The target is a DUF4333 domain-containing protein from Kocuria.

Target sequence: MVGAALGAALLTGAWAGPAHADGNGRADVVHGTTVHLKDAPMDRVTKKLADLCGGRASSYAAKARKADSTGKIVIVCTRDGETVYVRP

Starting nanobody (VHH) binder, numbered sequentially: EVQLVESGGGLVQPGGSLTLSCAASGFTFSDATMAWYRQAPGKKRELVAGVDTDGITDYMDSVKGRFTISRDNAKNSVYLQMNSLRAEDTAVYYCAALLLDSRGRTYEYWGQGTLVTVSS

Here is the predicted structure of the unmutated complex.
């Protein structure tokens, strides 16, 4: 059952069209102009967000999934005057 | 040239209300995630509220239920309705736009800020 969940991610996500709206469970974490994580799985994304923004990694799961599933930038916090965000 | 121009700041008593406005130009407004940040004297800038391109909003915990962010794509504007204001809300409020280009790079633009003072 768990392995079947990966089948939808194998569609041609690089194809022209709304591929960014159906995520692959991976995202970047950016602070200002610095890319802290690139194309990382959600568990690493949430841990990095907790490192940058404080609190527990579990608190960032919804924001990380939102960026991945919608293909939109999700702003998480501000650190040292610079925006921390997730980008799909 | 990208411009974000904030307005609507001022002096208000605790419990009062203000509406901040941000007029945007120089980019495709409907493609941007818009946000309000604030910076109080001697403190670091913090995210207050954001609204994405689909109109989905998010807020810092301390303003939930009191502040409402909204956007009007026809007027290239984003608003922050601030109700039940408290002294701790005193800050310069900044409008910001985050854009994602076709190569996945992010551009961040900031306004000059508008001062909100909450004092009796």
């Amino acid at each position: 059952m768990v392995g079947a969940a990966l089948g939808a991610a194998l569609l041609t996500g690089a194809w022209a069209g709304p591929a960014h709206a159906d995520g692959n469970g991976r995202a970047d974490v950016v602070h200002g102009t610095t890319v802290h994580l690139k194309d990382a799985p959600m568990d690493r994304v949430t841990k990095k967000l907790a490192d940058l923004c404080g609190g527990r990694a579990s608190s960032y799961a919804a924001k990380a999934r939102k960026a991945d599933s919608t293909g939109k930038i999700v702003i998480v916090c501000t650190r040292d005057g610079e925006t921390v965000y997730v980008r799909p | 040239e990208v411009q974000l121009v904030e307005s609507g700041g001022g002096l208000v008593q605790p419990g009062g209300s203000l509406t901040l406005s941000c007029a945007a130009s120089g980019f495709t407004f409907s493609d941007a995630t818009m946000a309000w940040y604030r910076q109080a004297p001697g403190k670091k800038r913090e995210l207050v509220a954001g609204v994405d391109t689909d109109g989905i909003t998010d807020y810092m915990d301390s303003v939930k239920g009191r502040f409402t962010i909204s956007r009007d794509n026809a007027k290239n504007s984003v608003y922050l309705q601030m109700n039940s204001l408290r002294a701790e809300d005193t800050a310069v409020y900044y409008c910001a736009a985050l854009l994602l280009d076709s190569r996945g790079r992010t551009y961040e633009y900031w306004g000059q800020g508008t001062l909100v003072t909450v004092s009796s």

All structures and binding effects described here are model predictions, and experiments might show something different.

## Trial 1: D52L

D52L is strongly favored by the calculation and is carried forward. The starting design has no reliable binding pose, whereas the mutant docks with L52, in CDR2, against target K66 and V74. Leucine probably suits this spot between a helix and a strand because it can cover both valine and the hydrocarbon stem of lysine.

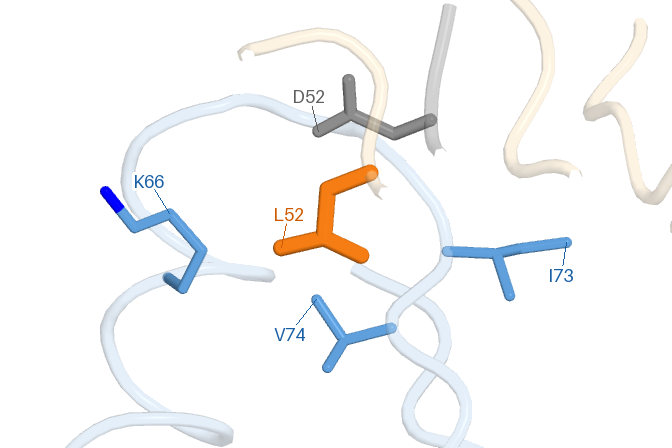
D52L near target K66, I73 and V74, with the old side chain in gray, the new one in orange and target residues in blue. These views use one predicted model apiece and draw its polar contacts as dashes; the description keeps to bonds found in a majority of the models.

## Trial 2: D31Q

D31Q is predicted to bind worse than the best design so far. Binder D31, in CDR1, forms a salt bridge with target K72, while neutral glutamine finds no lasting partner. Binder framework residues K44, R45 and L47 also lose their respective contacts with target D80, E82 and T78, suggesting that the charge pair helps position the whole nanobody.

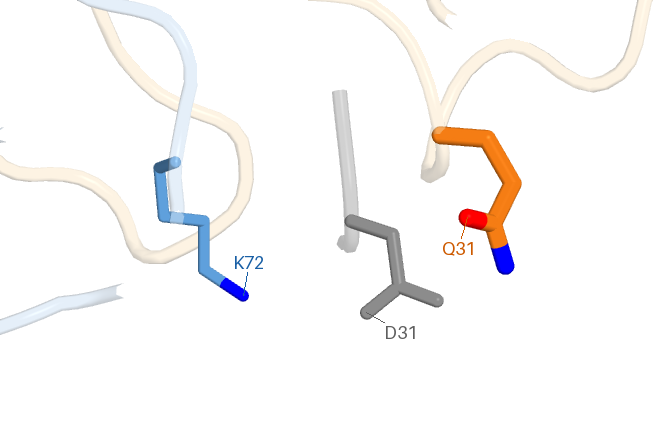
D31Q beside target K72.

## Trial 3: T106V

The predicted effect of T106V is strongly negative. Binder T106, in CDR3, rests against target I73 and Y85 and hydrogen-bonds to Y85 and R87. Valine has nearly the same shape but lacks the hydroxyl, and the mutant cannot be placed reliably, which suggests that those hydrogen bonds matter.

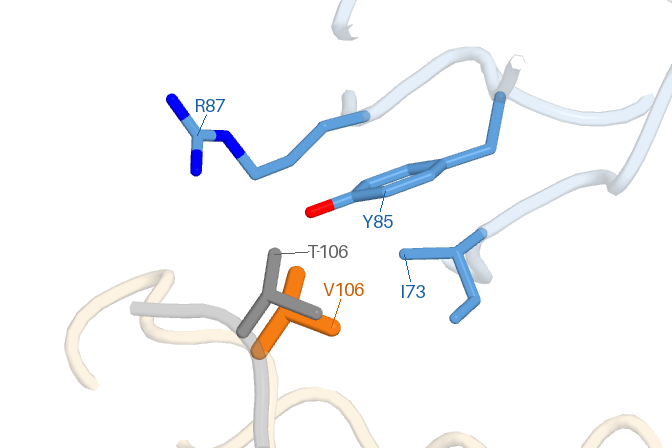
T106V with target I73, Y85 and R87.

## Trial 4: G104E

G104E is expected to hurt considerably. Binder G104, in CDR3, only grazes target R87. Although glutamate could in principle pair with arginine, the binding pose becomes uncertain. The loop may depend on backbone angles that glycine adopts most easily.

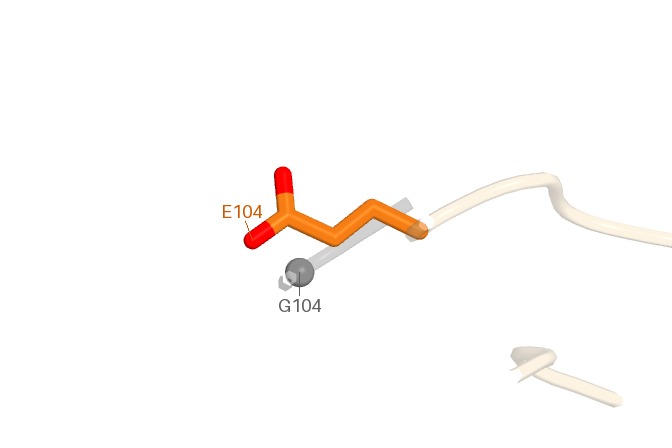
G104E, with no target residue close enough to be drawn.

## Trial 5: T53N

T53N outperforms the best design so far in silico and is kept alongside D52L. At this CDR2 position, threonine and asparagine both lie against target loop residue K72, so the contacts do not explain the gain.

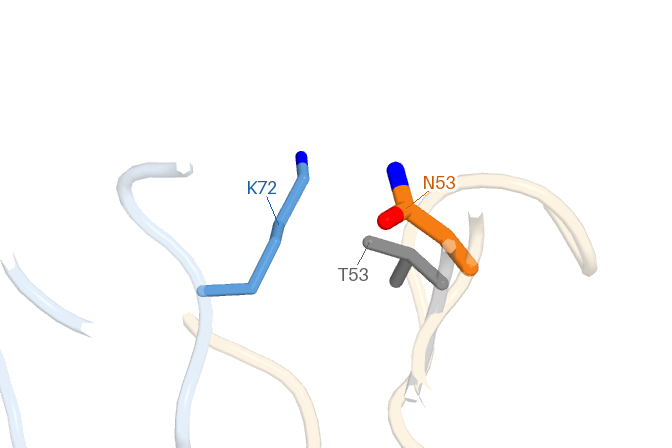
T53N next to target K72.

## Trial 6: L52F

L52F is strongly disfavored by the calculation. Binder L52 fits against target K66 and V74, but phenylalanine yields no dependable pose. Hydrophobicity alone appears insufficient, perhaps because the rigid ring is too bulky for this space.

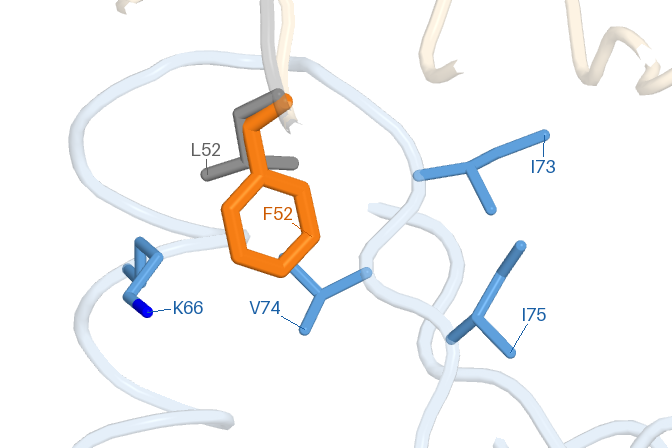
L52F laid onto the earlier design's pose, with target K66, I73, V74 and I75.

## Trial 7: E108S

The E108S mutant is predicted to bind much worse. Binder E108, in CDR3, makes only glancing contact with target T83 and Y85, and serine has no persistent partner. Elsewhere, binder T33 gains packing against target I73, while binder L98 loses contact with target Y85. The penalty may therefore be indirect, arising from a shift in how CDR3 sits.

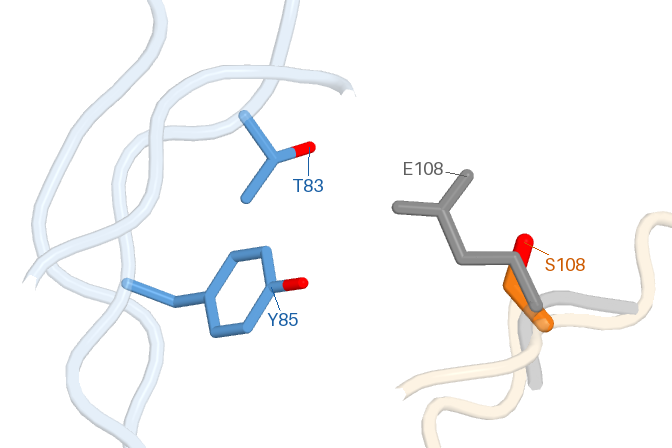
E108S near target T83 and Y85.

## Trial 8: T33S

T33S underperforms in silico by a wide margin. In CDR1, both threonine and serine hydrogen-bond to the backbone of target I73 and touch I75. These unchanged contacts leave the loss unexplained, although threonine's methyl group may fill space or steady the hydroxyl.

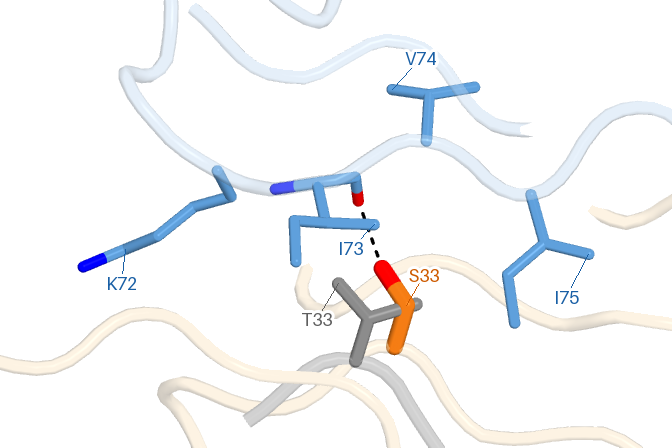
T33S alongside target K72, I73, V74 and I75.

## Trial 9: L98I

For L98I, the predicted effect is large and negative. Binder L98, in CDR3, covers a hydrophobic patch formed by target strand residues I73, I75 and Y85, and its isomer gives no well-defined complex. Branching next to the backbone may put isoleucine's bulk in the wrong place to reach across this patch.

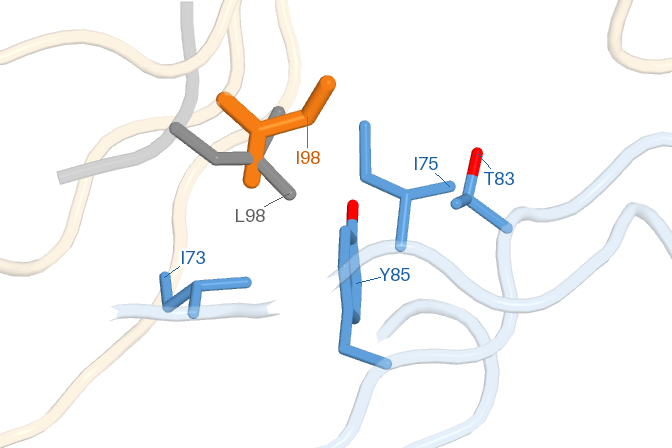
L98I with target I73, I75, T83 and Y85.

## Trial 10: N53Y

N53Y is predicted to bind about as well as the best design so far, and asparagine is retained. Tyrosine preserves the contact with target K72 and also reaches target T70. The added contact brings no evident benefit, suggesting that extra bulk is tolerated here but unnecessary.

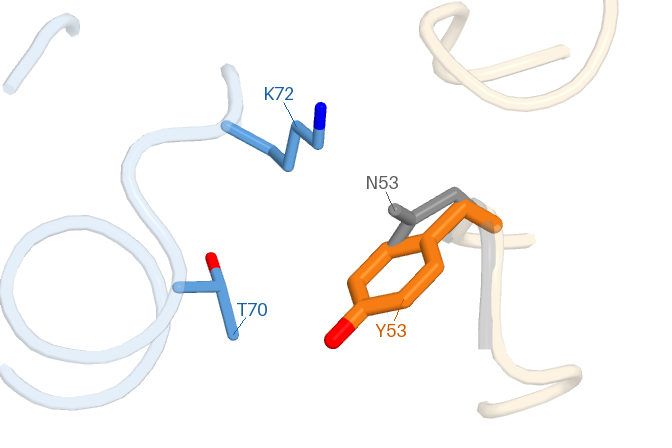
N53Y beside target T70 and K72.

## Trial 11: D58Y

D58Y is heavily disfavored by the calculation. Binder D58, in CDR2, forms a salt bridge with K63 on a target helix. Tyrosine still lies against that lysine but cannot balance its charge, so packing seems a poor substitute for the ion pair.

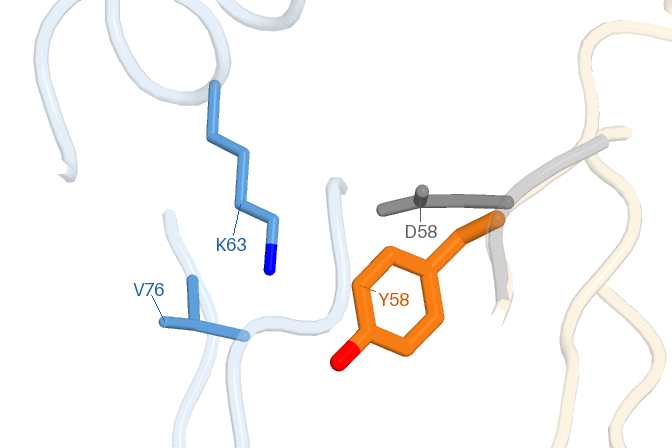
D58Y with target K63 and V76, the old binder laid onto the new pose.

## Trial 12: T106E

With T106E, the nanobody is predicted to bind far worse. Threonine's contacts with target I73, Y85 and R87 give way to an uncertain pose. Glutamate can accept hydrogen bonds and complement arginine, but it is probably too long, or too costly to strip of water, to replace a compact hydroxyl-bearing residue.

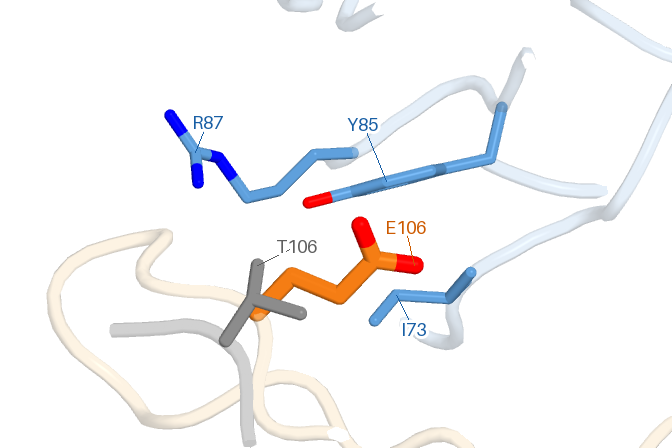
T106E superposed on the earlier design's pose, with target I73, Y85 and R87.

## Trial 13: L98E

L98E is expected to hurt greatly. Leucine sits on target I73, I75 and Y85, whereas the glutamate mutant has no convincing docked arrangement. Burying a carboxylate on this largely nonpolar surface would likely cost hydration with little in return.

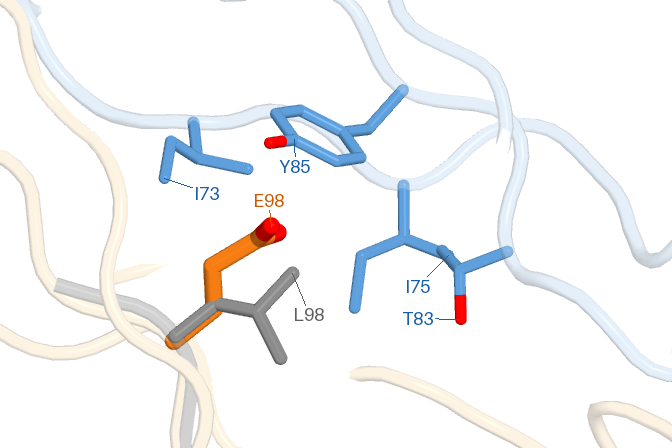
L98E placed on the earlier design's pose, with target I73, I75, T83 and Y85.

## Trial 14: T106G

In silico, T106G markedly underperforms the best design so far. Glycine has no side chain to pack against target I73 and Y85 or hydrogen-bond to Y85 and R87, and no reliable pose emerges. Together with the valine and glutamate results, this suggests a need for both threonine's compact shape and its hydroxyl.

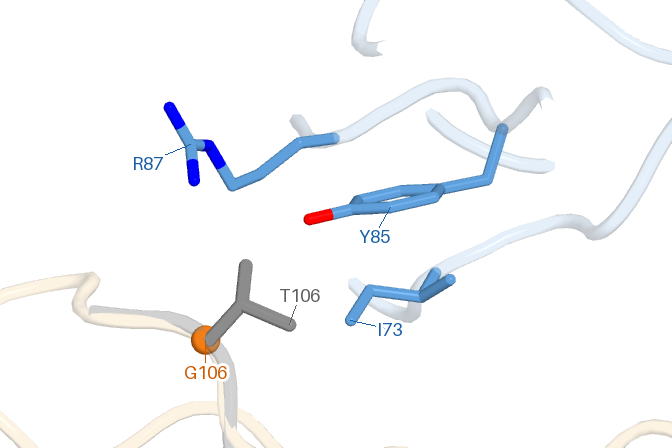
T106G overlaid on the earlier design's pose, with target I73, Y85 and R87.

## Trial 15: L100Q

L100Q has a strongly negative predicted effect. Binder L100, in CDR3, spans target I73, R87 and P88, while glutamine retains only R87. A polar amide is presumably a poor match for the nonpolar surfaces of isoleucine and proline.

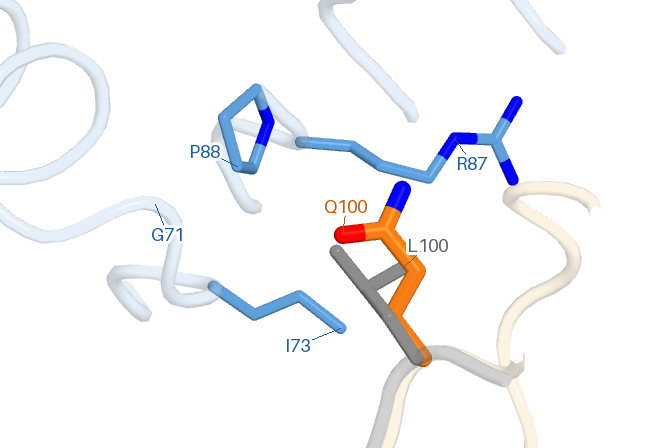
L100Q near target G71, I73, R87 and P88.

## Trial 16: L52K

L52K is predicted to bind much worse. Leucine's packing against target K66 and V74 is replaced by a poorly defined pose, possibly because the new lysine repels K66. Since aspartate and phenylalanine also fare poorly, the site appears to prefer an uncharged aliphatic side chain of moderate size.

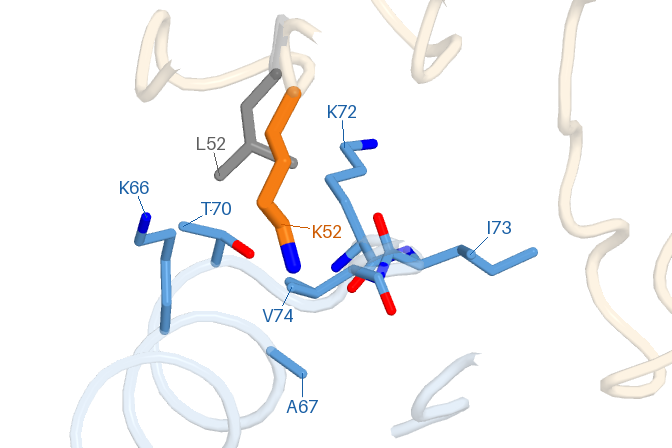
L52K laid onto the earlier design's pose, with target K66, A67, T70, K72, I73 and V74.

## Trial 17: E108L

The calculation strongly disfavors E108L. Binder E108 merely brushes target T83 and Y85, yet with leucine the nanobody cannot be docked with confidence. Such light contacts do not account for the loss. As serine is also disfavored, glutamate may support the conformation of CDR3 or contribute through its charge.

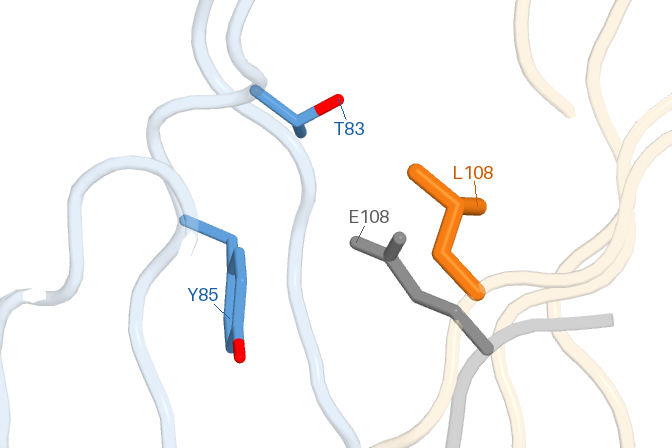
E108L beside target T83 and Y85.

## Trial 18: L98W

L98W is expected to help substantially and is carried forward. Tryptophan keeps leucine's contacts with target I73, I75 and Y85 and extends to T83, while binder framework residue Y37 gains packing against target T78. The broad indole ring probably covers this strand surface more fully than leucine or isoleucine, without glutamate's burden of charge.

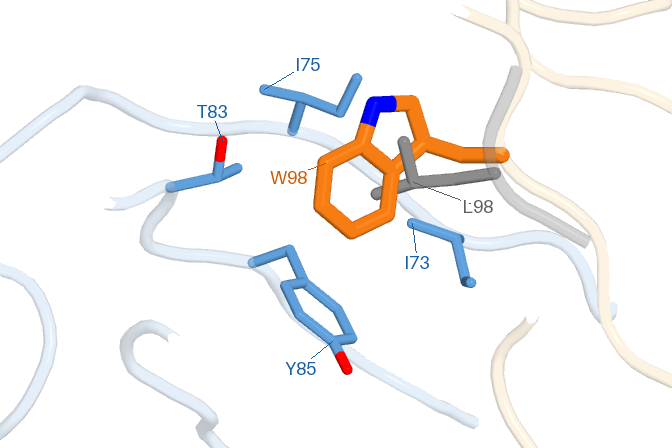
L98W with target I73, I75, T83 and Y85.

## Final design and target preferences

The best design overall is D52L+T53N+L98W. It is predicted to bind far better than the starting nanobody, and its interface is modelled with confidence.

Final sequence: EVQLVESGGGLVQPGGSLTLSCAASGFTFSDATMAWYRQAPGKKRELVAGVLNDGITDYMDSVKGRFTISRDNAKNSVYLQMNSLRAEDTAVYYCAAWLLDSRGRTYEYWGQGTLVTVSS

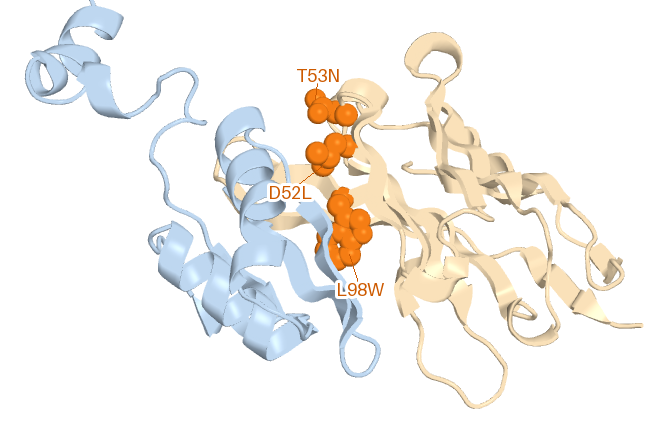
The whole final complex, with the target in pale blue, the binder in pale orange and the side chains of D52L+T53N+L98W as orange spheres.

The predictions favor a binder that covers the target's strands with well-fitted hydrophobic side chains. This means a large aromatic at binder position 98 over target I73, I75, T83 and Y85, leucine at 52 against target K66 and V74, and leucine at 100 against target I73, R87 and P88. Threonine is preferred at binder positions 33 and 106, where it combines packing with hydrogen bonds. At binder position 53, asparagine is favored over threonine, and tyrosine does about as well as asparagine.

Around this core, the predictions favor acidic residues facing the target's lysines, with binder D31 pairing with K72 and binder D58 with K63. The model also pairs binder D54 with target K66 and places binder framework residues Y37, K44 and L47 around target T78 and D80, although no trial tests these positions directly.

The calculations argue against charge or a phenyl ring at binder position 52, isoleucine or glutamate at 98, a polar amide at 100, and removal of the aspartates at 31 and 58. They also disfavor the replacements tried for binder G104 and E108, despite how little these residues touch the target, and even changes as conservative as T33S and T106V.